The target is a DUF4258 domain-containing protein from Thermodesulfobacteriota.

Target sequence: MDLPYEPKKLETWIQEIRLLVSLEKVSLKKHCILRMRQRRISIDEFKEAMSHAKIVEYYQDDYPLPSALILGFTALGRPLHAVAALDQNSEMLWIITLYEPTIELWDDQFKNRK

Starting minibinder sequence: MTVDELEDRFDEAIAEIEAMGGSDAKKALKKIADSFMEEMKENGFSDEDYSYMKKLFRSEDDEL

The predicted pose of the binder on its target:
Amino acid sequence: MDLPYEPKKLETWIQEIRLLVSLEKVSLKKHCILRMRQRRISIDEFKEAMSHAKIVEYYQDDYPLPSALILGFTALGRPLHAVAALDQNSEMLWIITLYEPTIELWDDQFKNRK
Amino acid sequence: MTVDELEDRFDEAIAEIEAMGGSDAKKALKKIADSFMEEMKENGFSDEDYSYMKKLFRSEDDEL
């Protein structure tokens, strides 16, 4: 994955992620499921937030696939961060972990670390 | 040892670290991350499993 960072490619990348969420083509890692239980994040909250997700940080050099930190909001305004990798070969979105960011560590839009 | 067991140990360690709070939690996270990564290399875990655990530690640093 030696492609340079380009806004159009990232826009296509995040649009595909949103599509896969809407199609329920999502695989959650065991750790991610545990976090959802511990933080009381429902699958419906996850789907709502990630259906409108935006990229916070792109990890183009991640192995075996590039990944990104993505941000979405639940219907009630709860911010969620997820680490996601798009597997175009299997048309599957992998969610490695998921958490609710805090204003102690992130700015008020949850896009930049303090 | 399997990656499932390593993941369970990770989650147990993180629960203890979260109880510390502040800079103590961050220091403990780094120490545990270094220890886990070394153990994985010594026990022949795949590059994919190694990279997966690195992502978990990176994400936990962003959460702590």
């Amino acid at each position: 994955m030696d492609l340079p960072y380009e806004p159009k490619k990232l826009e296509t990348w995040i649009q595909e992620i949103r599509l896969l969420v809407s199609l329920e083509k999502v695989s959650l890692k065991k750790h991610c499921i545990l976090r959802m239980r511990q933080r009381r994040i429902s699958i419906d909250e996850f789907k709502e937030a990630m259906s409108h997700a935006k990229i916070v940080e792109y990890y183009q050099d991640d192995y075996p696939l590039p990944s990104a930190l993505i941000l979405g909001f639940t219907a009630l305004g709860r911010p969620l961060h997820a680490v996601a990798a798009l597997d175009q070969n299997s048309e599957m979105l992998w969610i490695i972990t998921l958490y609710e960011p805090t204003i102690e560590l992130w700015d008020d839009q949850f896009k930049n670390r303090k | 040892m399997t990656v499932d067991e390593l993941e369970d140990r990770f989650d147990e360690a993180i629960a203890e670290i979260e109880a510390m709070g502040g800079s103590d939690a961050k220091k403990a996270l780094k120490k545990i991350a270094d220890s886990f990564m070394e153990e994985m290399k010594e026990n022949g875990f795949s590059d994919e499993d190694y990279s997966y655990m690195k992502k978990l530690f990176r994400s936990e640093d962003d959460e702590l």

All structures and binding outcomes described here are computed predictions, not measurements.

The first variant carries Asp4Ser + Asp8Glu + Phe10Tyr, all in the binder's first helix, and is predicted to bind about as well as the starting design. Ser4 hydrogen-bonds to target Lys30, which Asp4 only grazes, while Glu8 gives up the salt bridge that Asp8 makes with that lysine. Tyr10 rests against target His31 as Phe10 does, and binder Glu7 loses its hold on both target residues. Gains and losses may cancel, or this patch may simply be tolerant. The starting design remains the current lead.

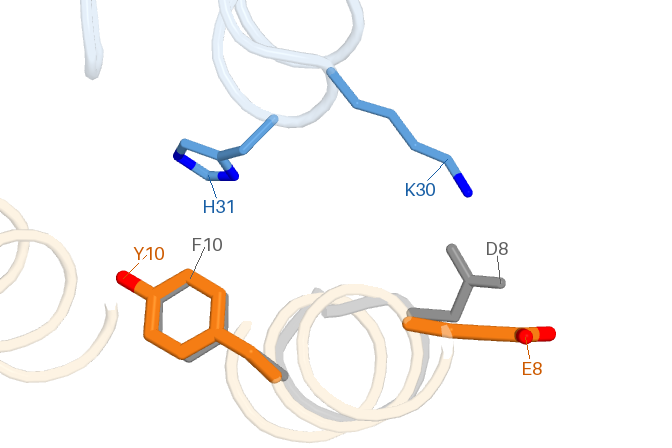
Phe10Tyr and Asp8Glu near target Lys30 and His31, with old side chains in gray, new ones in orange and target residues in blue. Only one of the repeated predictions is pictured each time, with dashes for its possible hydrogen bonds; the text goes by what most predictions agree on, which may be fewer bonds.

The interaction made by the Leu56Tyr variant is predicted to be far weaker than that of the current lead. Leu56, in the third helix, sits against target His31. With tyrosine there, no reliable binding arrangement emerges, perhaps because a large, rigid ring cannot fit the space that leucine occupies.

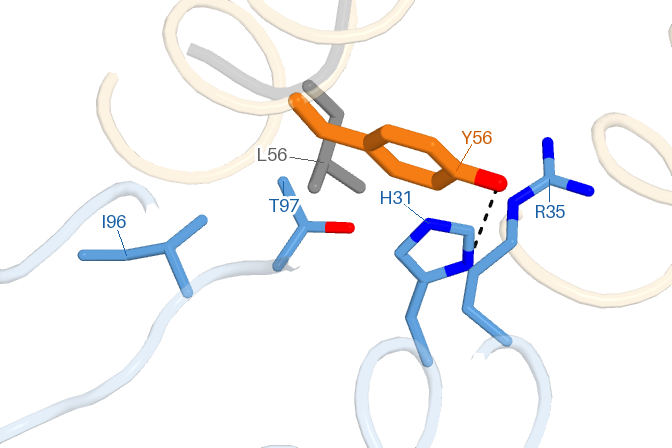
Leu56Tyr with target His31, Arg35, Ile96 and Thr97.

The Tyr52Trp substitution severely compromises predicted affinity. Tyr52, a turn earlier in the same helix, lies against target Lys29 and Ile96, whereas the tryptophan variant cannot be placed on the target with confidence. Both residues are aromatic, so the likely difficulty is the wider indole ring or the missing hydroxyl.

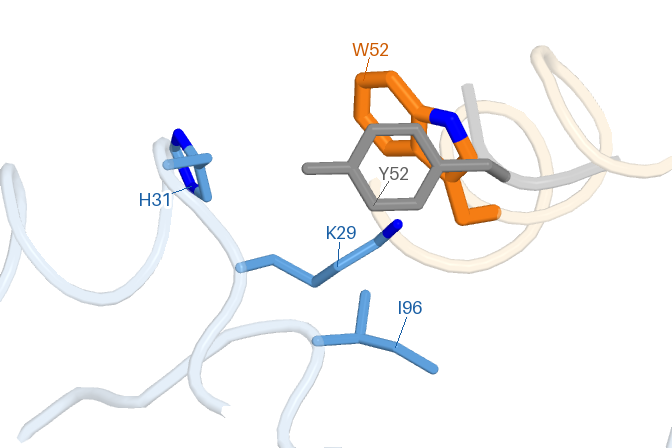
Tyr52Trp, overlaid on the earlier design's pose, with target Lys29, His31 and Ile96.

Introduce Asp4Met + Glu18Arg + Leu56Asn and the predicted result is a steep decline in binding, with no dependable pose. In the first helix, Asp4 only skims target Lys30, but Glu18 forms salt bridges with target Arg35 and Arg39, which an arginine would be expected to repel. Asn56 also puts a polar amide where leucine meets target His31. Either change could be costly, and this variant cannot apportion the blame.

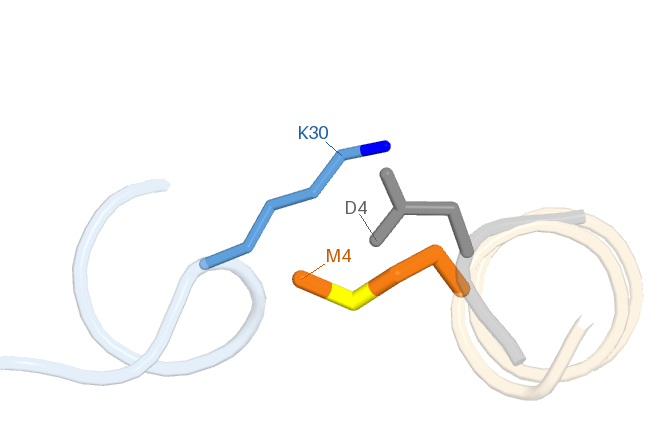
Asp4Met, overlaid on the earlier design's pose, beside target Lys30.

The Glu18Met variant should, by prediction, bind less tightly than the current lead. The salt bridges to target Arg35 and Arg39 give way to a glancing contact with Arg39, and binder Glu7 again leaves target Lys30 and His31. Methionine has a similar reach to glutamate but no charge, which suggests that the carboxylate is what suits this basic patch.

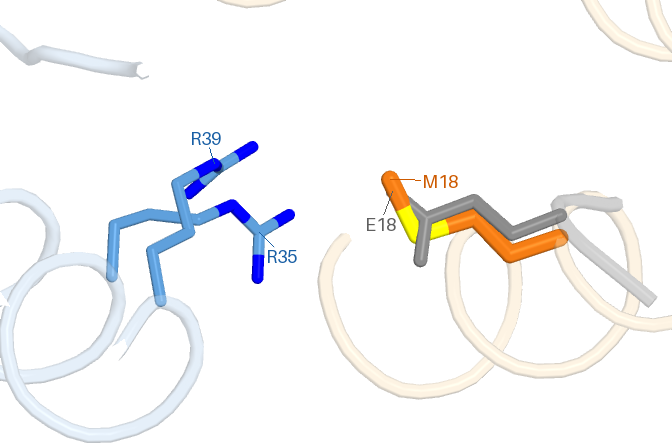
Glu18Met facing target Arg35 and Arg39.

For Glu18Arg + Leu56Phe + Arg58Tyr, the prediction is a major setback. The variant reverses the charge facing target Arg35 and Arg39, brings a ring to the leucine site beside target His31, and removes the third-helix arginine that lies along target Tyr59 and pairs with target Asp62. No trustworthy complex results, and the individual effects cannot be separated.

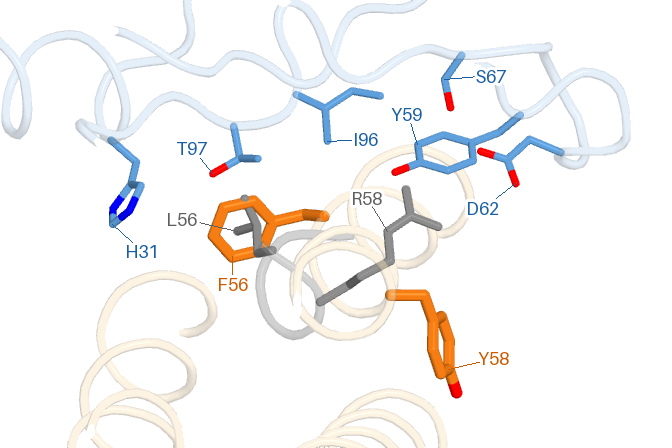
Leu56Phe and Arg58Tyr among target His31, Tyr59, Asp62, Ser67, Ile96 and Thr97.

Next is the binder carrying Asp47Trp, which is predicted to underperform the current lead by a wide margin. Asp47, early in the third helix, touches Tyr63 in a target loop. Tryptophan might seem a natural partner for tyrosine, yet the variant finds no convincing pose. Its bulky, rigid ring may be hard to accommodate here.

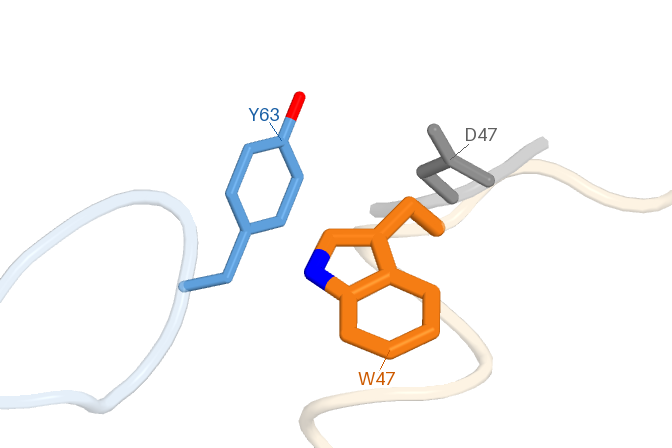
Asp47Trp, overlaid on the earlier design's pose, next to target Tyr63.

The modelled interaction of the Arg58Tyr variant loses a great deal of strength against the current lead, and its placement becomes uncertain. Arginine offers both a long side chain to lay against target Tyr59 and a positive charge for target Asp62. Tyrosine cannot supply the salt bridge and has a very different shape. This substitution is thus damaging even without its earlier companions.

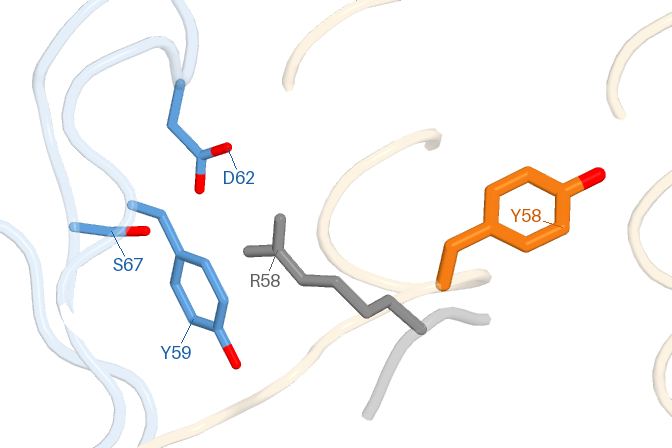
Arg58Tyr, overlaid on the earlier design's pose, with target Tyr59, Asp62 and Ser67.

The Asp62Val substitution sharply reduces predicted affinity. The binder's own Asp62, near the end of the third helix, forms a salt bridge with target Arg113, nestles against target Trp106 and hydrogen-bonds to it through the backbone. The valine variant has no well-defined binding mode. Valine lacks the charge, and its branching close to the main chain may also disturb the backbone bond.

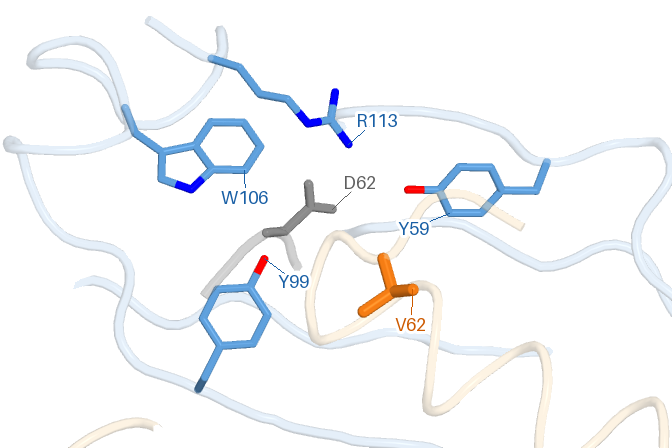
Asp62Val, overlaid on the earlier design's pose, with target Tyr59, Tyr99, Trp106 and Arg113.

Introduce Ile14Trp and predicted binding declines. Ile14, in the first helix, only brushes target Arg35, while tryptophan lies properly against it, and binder Glu60 gains a hydrogen bond to target His31. However, binder Phe10 leaves His31, and binder Glu7 loses its contact with target Lys30 and its bond to the His31 backbone. The larger ring may buy local contact at the expense of how the whole helix sits.

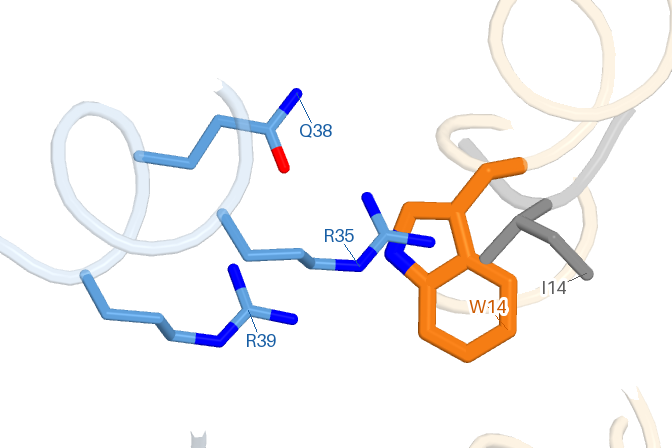
Ile14Trp with target Arg35, Gln38 and Arg39.

The Glu63Gln variant is expected to bind more tightly than the current lead. At the end of the third helix, Glu63 forms salt bridges with target Arg35 and Arg39 and lies against target Tyr99. Glutamine keeps the Tyr99 contact but makes only a hydrogen bond to Arg39, and binder Glu7 leaves target Lys30 and His31. These contacts do not explain the gain, although removing a charge may ease repulsion among the binder's closely spaced acidic residues. This variant becomes the current lead, and later variants all carry Gln63.

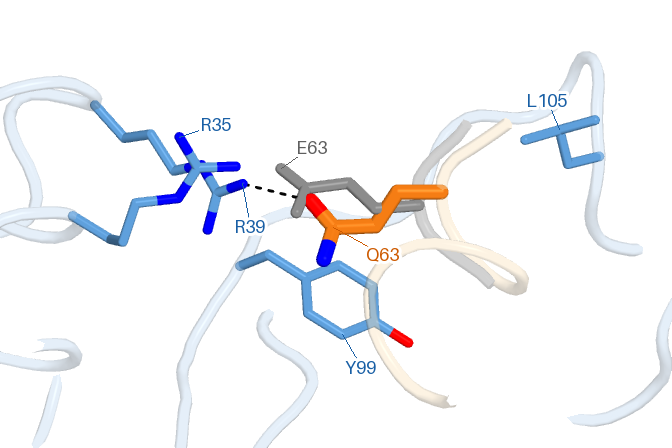
Glu63Gln with target Arg35, Arg39, Tyr99 and Leu105.

For Asp62Asn, the predicted outcome is a setback. Asparagine preserves both the backbone hydrogen bond and the packing with target Trp106, but the salt bridge to target Arg113 becomes a hydrogen bond. Since the shape hardly changes, the negative charge appears to matter in its own right. The same acid-to-amide exchange can therefore have opposite effects at neighboring positions.

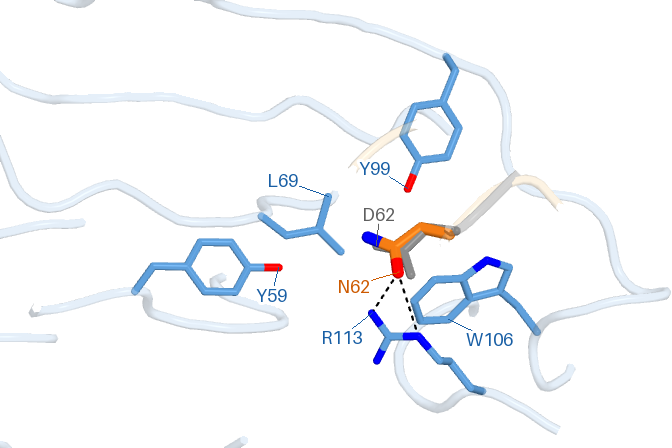
Asp62Asn with target Tyr59, Leu69, Tyr99, Trp106 and Arg113.

The binder carrying Arg58His underperforms the current lead in predicted binding. The shorter, mostly neutral histidine abandons target Tyr59 and Asp62 and only grazes target Arg113, while binder Asp62 loses its backbone bond to target Trp106. Binder Lys55 takes up a salt bridge with target Asp62, binder Asp8 pairs with target Lys30, and binder Ser51 bonds to the backbone of target Tyr63, but these do not compensate. As with tyrosine, a ring seems unable to replace arginine's reach and charge.

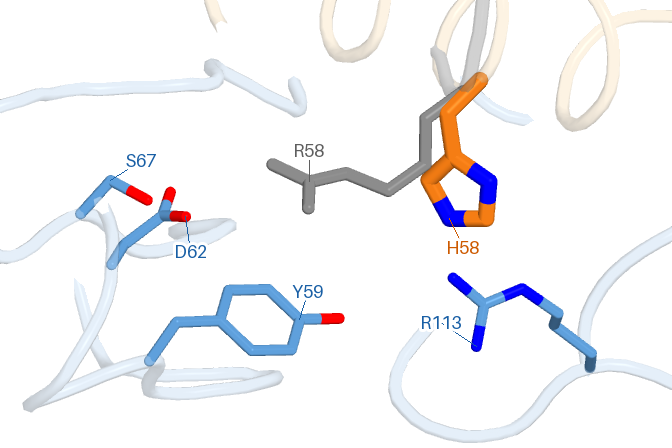
Arg58His with target Tyr59, Asp62, Ser67 and Arg113.

The interaction made by the Ile14Val variant keeps roughly the predicted strength of the current lead. Valine, like isoleucine, makes only marginal contact with target Arg35, and binder Asp8 gains a salt bridge to target Lys30. Position 14 appears to tolerate slight trimming better than the bulk of tryptophan. The lead retains Ile14.

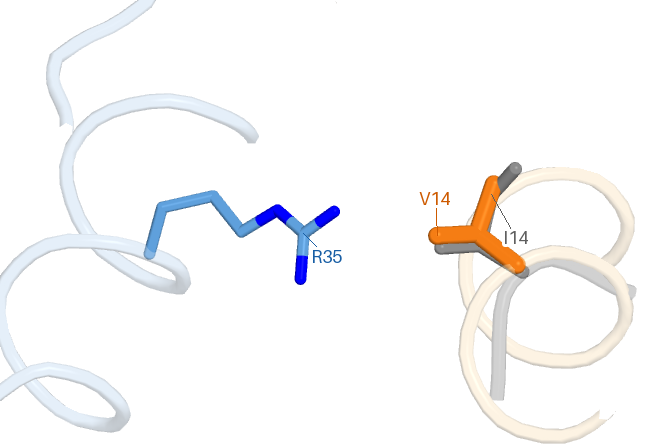
Ile14Val beside target Arg35.

The combination Asp4Glu + Glu48Met + Leu64Phe compromises predicted affinity. Glu4 drops the salt bridge to target Lys30 that Asp4 makes in the current lead. Met48, in the third helix, extends glutamate's contact with target Pro64 to Leu65, and the terminal Phe64 skims target Leu105 just as leucine does. Binder Glu7 returns to target His31 and binder Asp8 pairs with Lys30, but binder Ser51 and Lys55 let go of target Tyr63, and binder Asp62 loses its backbone bond to target Trp106. A less well seated third helix may explain the decline, though no single substitution can be held responsible.

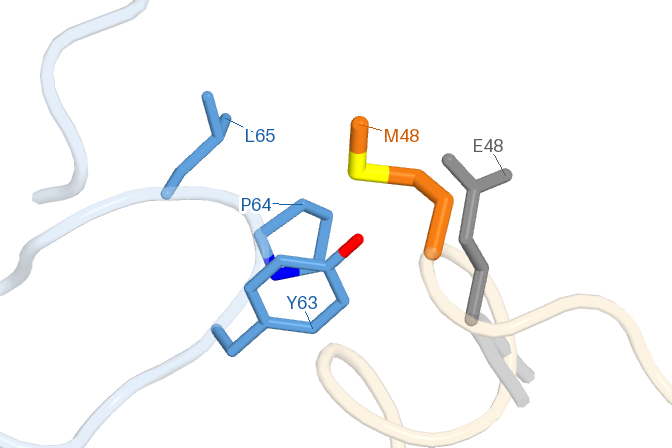
Glu48Met with target Tyr63, Pro64 and Leu65.

Introduce Ser35Lys + Asp47Lys + Glu60Gln and predicted binding improves. Position 35, in the second helix, makes no lasting contact with the target as either residue. Lys47 lies against target Tyr63 as aspartate does, its flexible chain apparently acceptable where tryptophan is not. In the third helix, Gln60 exchanges a salt bridge with target Arg35 for a faint contact, while binder Glu18 regains a salt bridge to target Arg39. Each substitution makes the acidic binder less negative, which may help, but none can be credited alone. All three pass into the new lead.

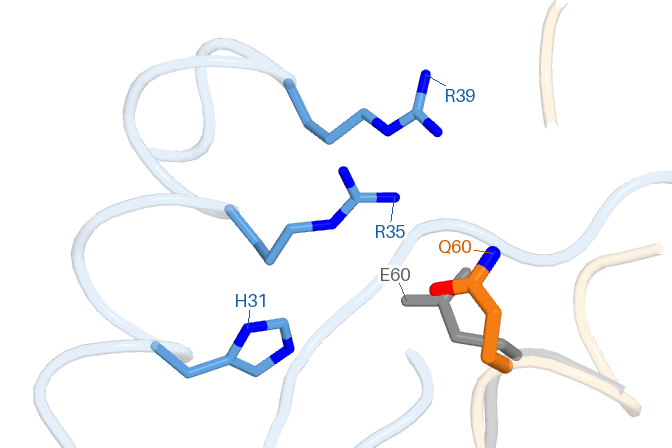
Glu60Gln with target His31, Arg35 and Arg39.

The Leu64Val variant is predicted to bind more tightly than the current lead. Both side chains, on the binder's terminal loop, make only slight contact with target Leu105. The differences lie in the first helix, where Asp4 gains a salt bridge to target Lys30, Asp11 settles against target His31, and Phe10 withdraws from it. The local contacts offer no clear reason for the improvement. Val64 is carried forward in the current lead.

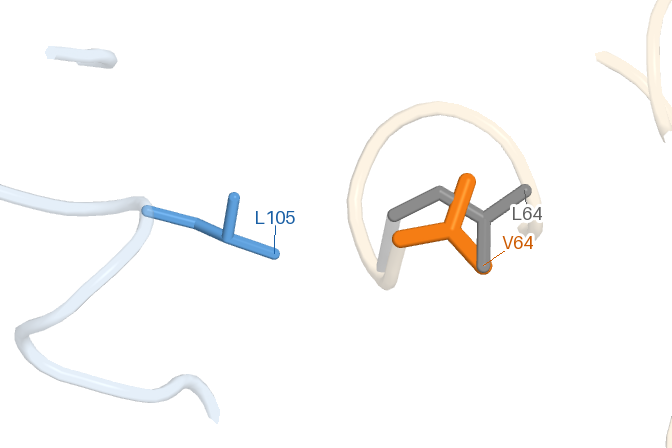
Leu64Val beside target Leu105.

For Lys41Arg, the prediction is a neutral change. Neither side chain at this second-helix position engages the target consistently, and the positive charge is conserved, so there is little reason for binding to shift. The lead keeps Lys41.

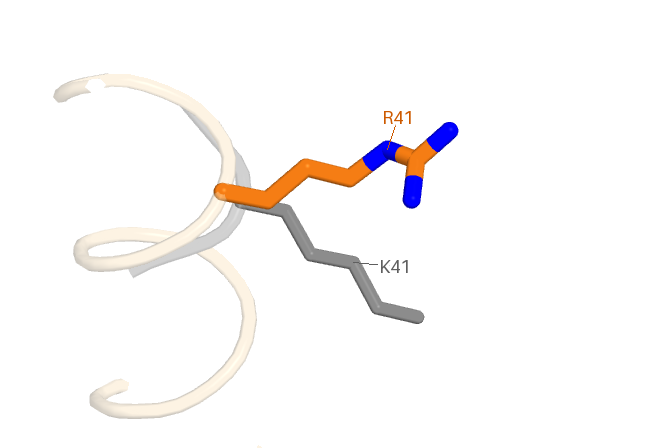
Lys41Arg, with no target residue near enough to be drawn.

The binder carrying Leu56Ile falls short of the current lead in predicted binding. Isoleucine still meets target His31, but binder Asp4 loses its salt bridge to target Lys30, binder Asp11 its packing with His31, and binder Glu48 its contact with target Pro64. The two side chains are isomers, so moving the branch nearer the backbone may be enough to shift the fit. Together with the tyrosine result, this suggests a site selective for leucine's shape.

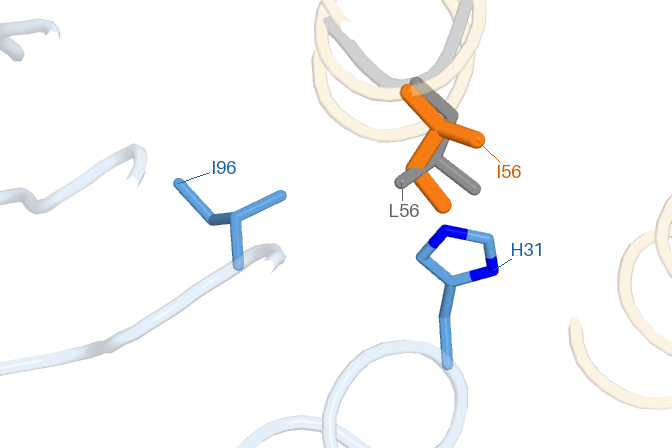
Leu56Ile with target His31 and Ile96.

The best design overall carries Ser35Lys + Asp47Lys + Glu60Gln + Glu63Gln + Leu64Val. It has a confidently modelled interface and is predicted to bind far better than the starting design.

Final sequence: MTVDELEDRFDEAIAEIEAMGGSDAKKALKKIADKFMEEMKENGFSKEDYSYMKKLFRSQDDQV

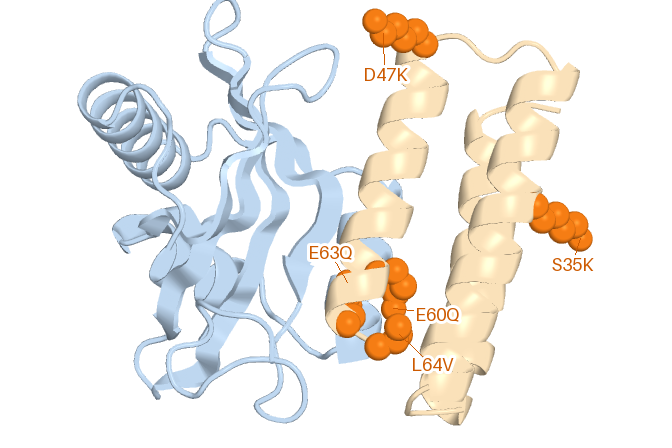
The final complex, with the target in pale blue, the binder in pale orange and side chains that differ from the start as orange spheres.

The predictions favor a binder that meets this target with its first and third helices. The third helix is especially demanding: it calls for Tyr52 against target Lys29 and Ile96, Leu56 against target His31, a long, positive Arg58 for target Tyr59 and Asp62, and a negative Asp62 for target Trp106 and Arg113. Binder Lys47, Glu48, Ser51 and Lys55 line the target loop from Asp62 to Pro64. In the first helix, the favored design keeps an acid at position 18 for target Arg35 and Arg39 and a modest aliphatic residue at 14, while Asp4, Glu7, Asp8 and Asp11 make more changeable contacts around target Lys30 and His31.

Not every possible salt bridge is worth keeping. The predictions prefer neutral glutamine at binder position 63, against target Tyr99, and the smaller valine at 64, and they favor Gln60 in company with Lys35 and Lys47. They argue against removing the charge at binder positions 18, 58 or 62, against even an isomer of Leu56, and against larger aromatic side chains at 14, 47, 52 or 56.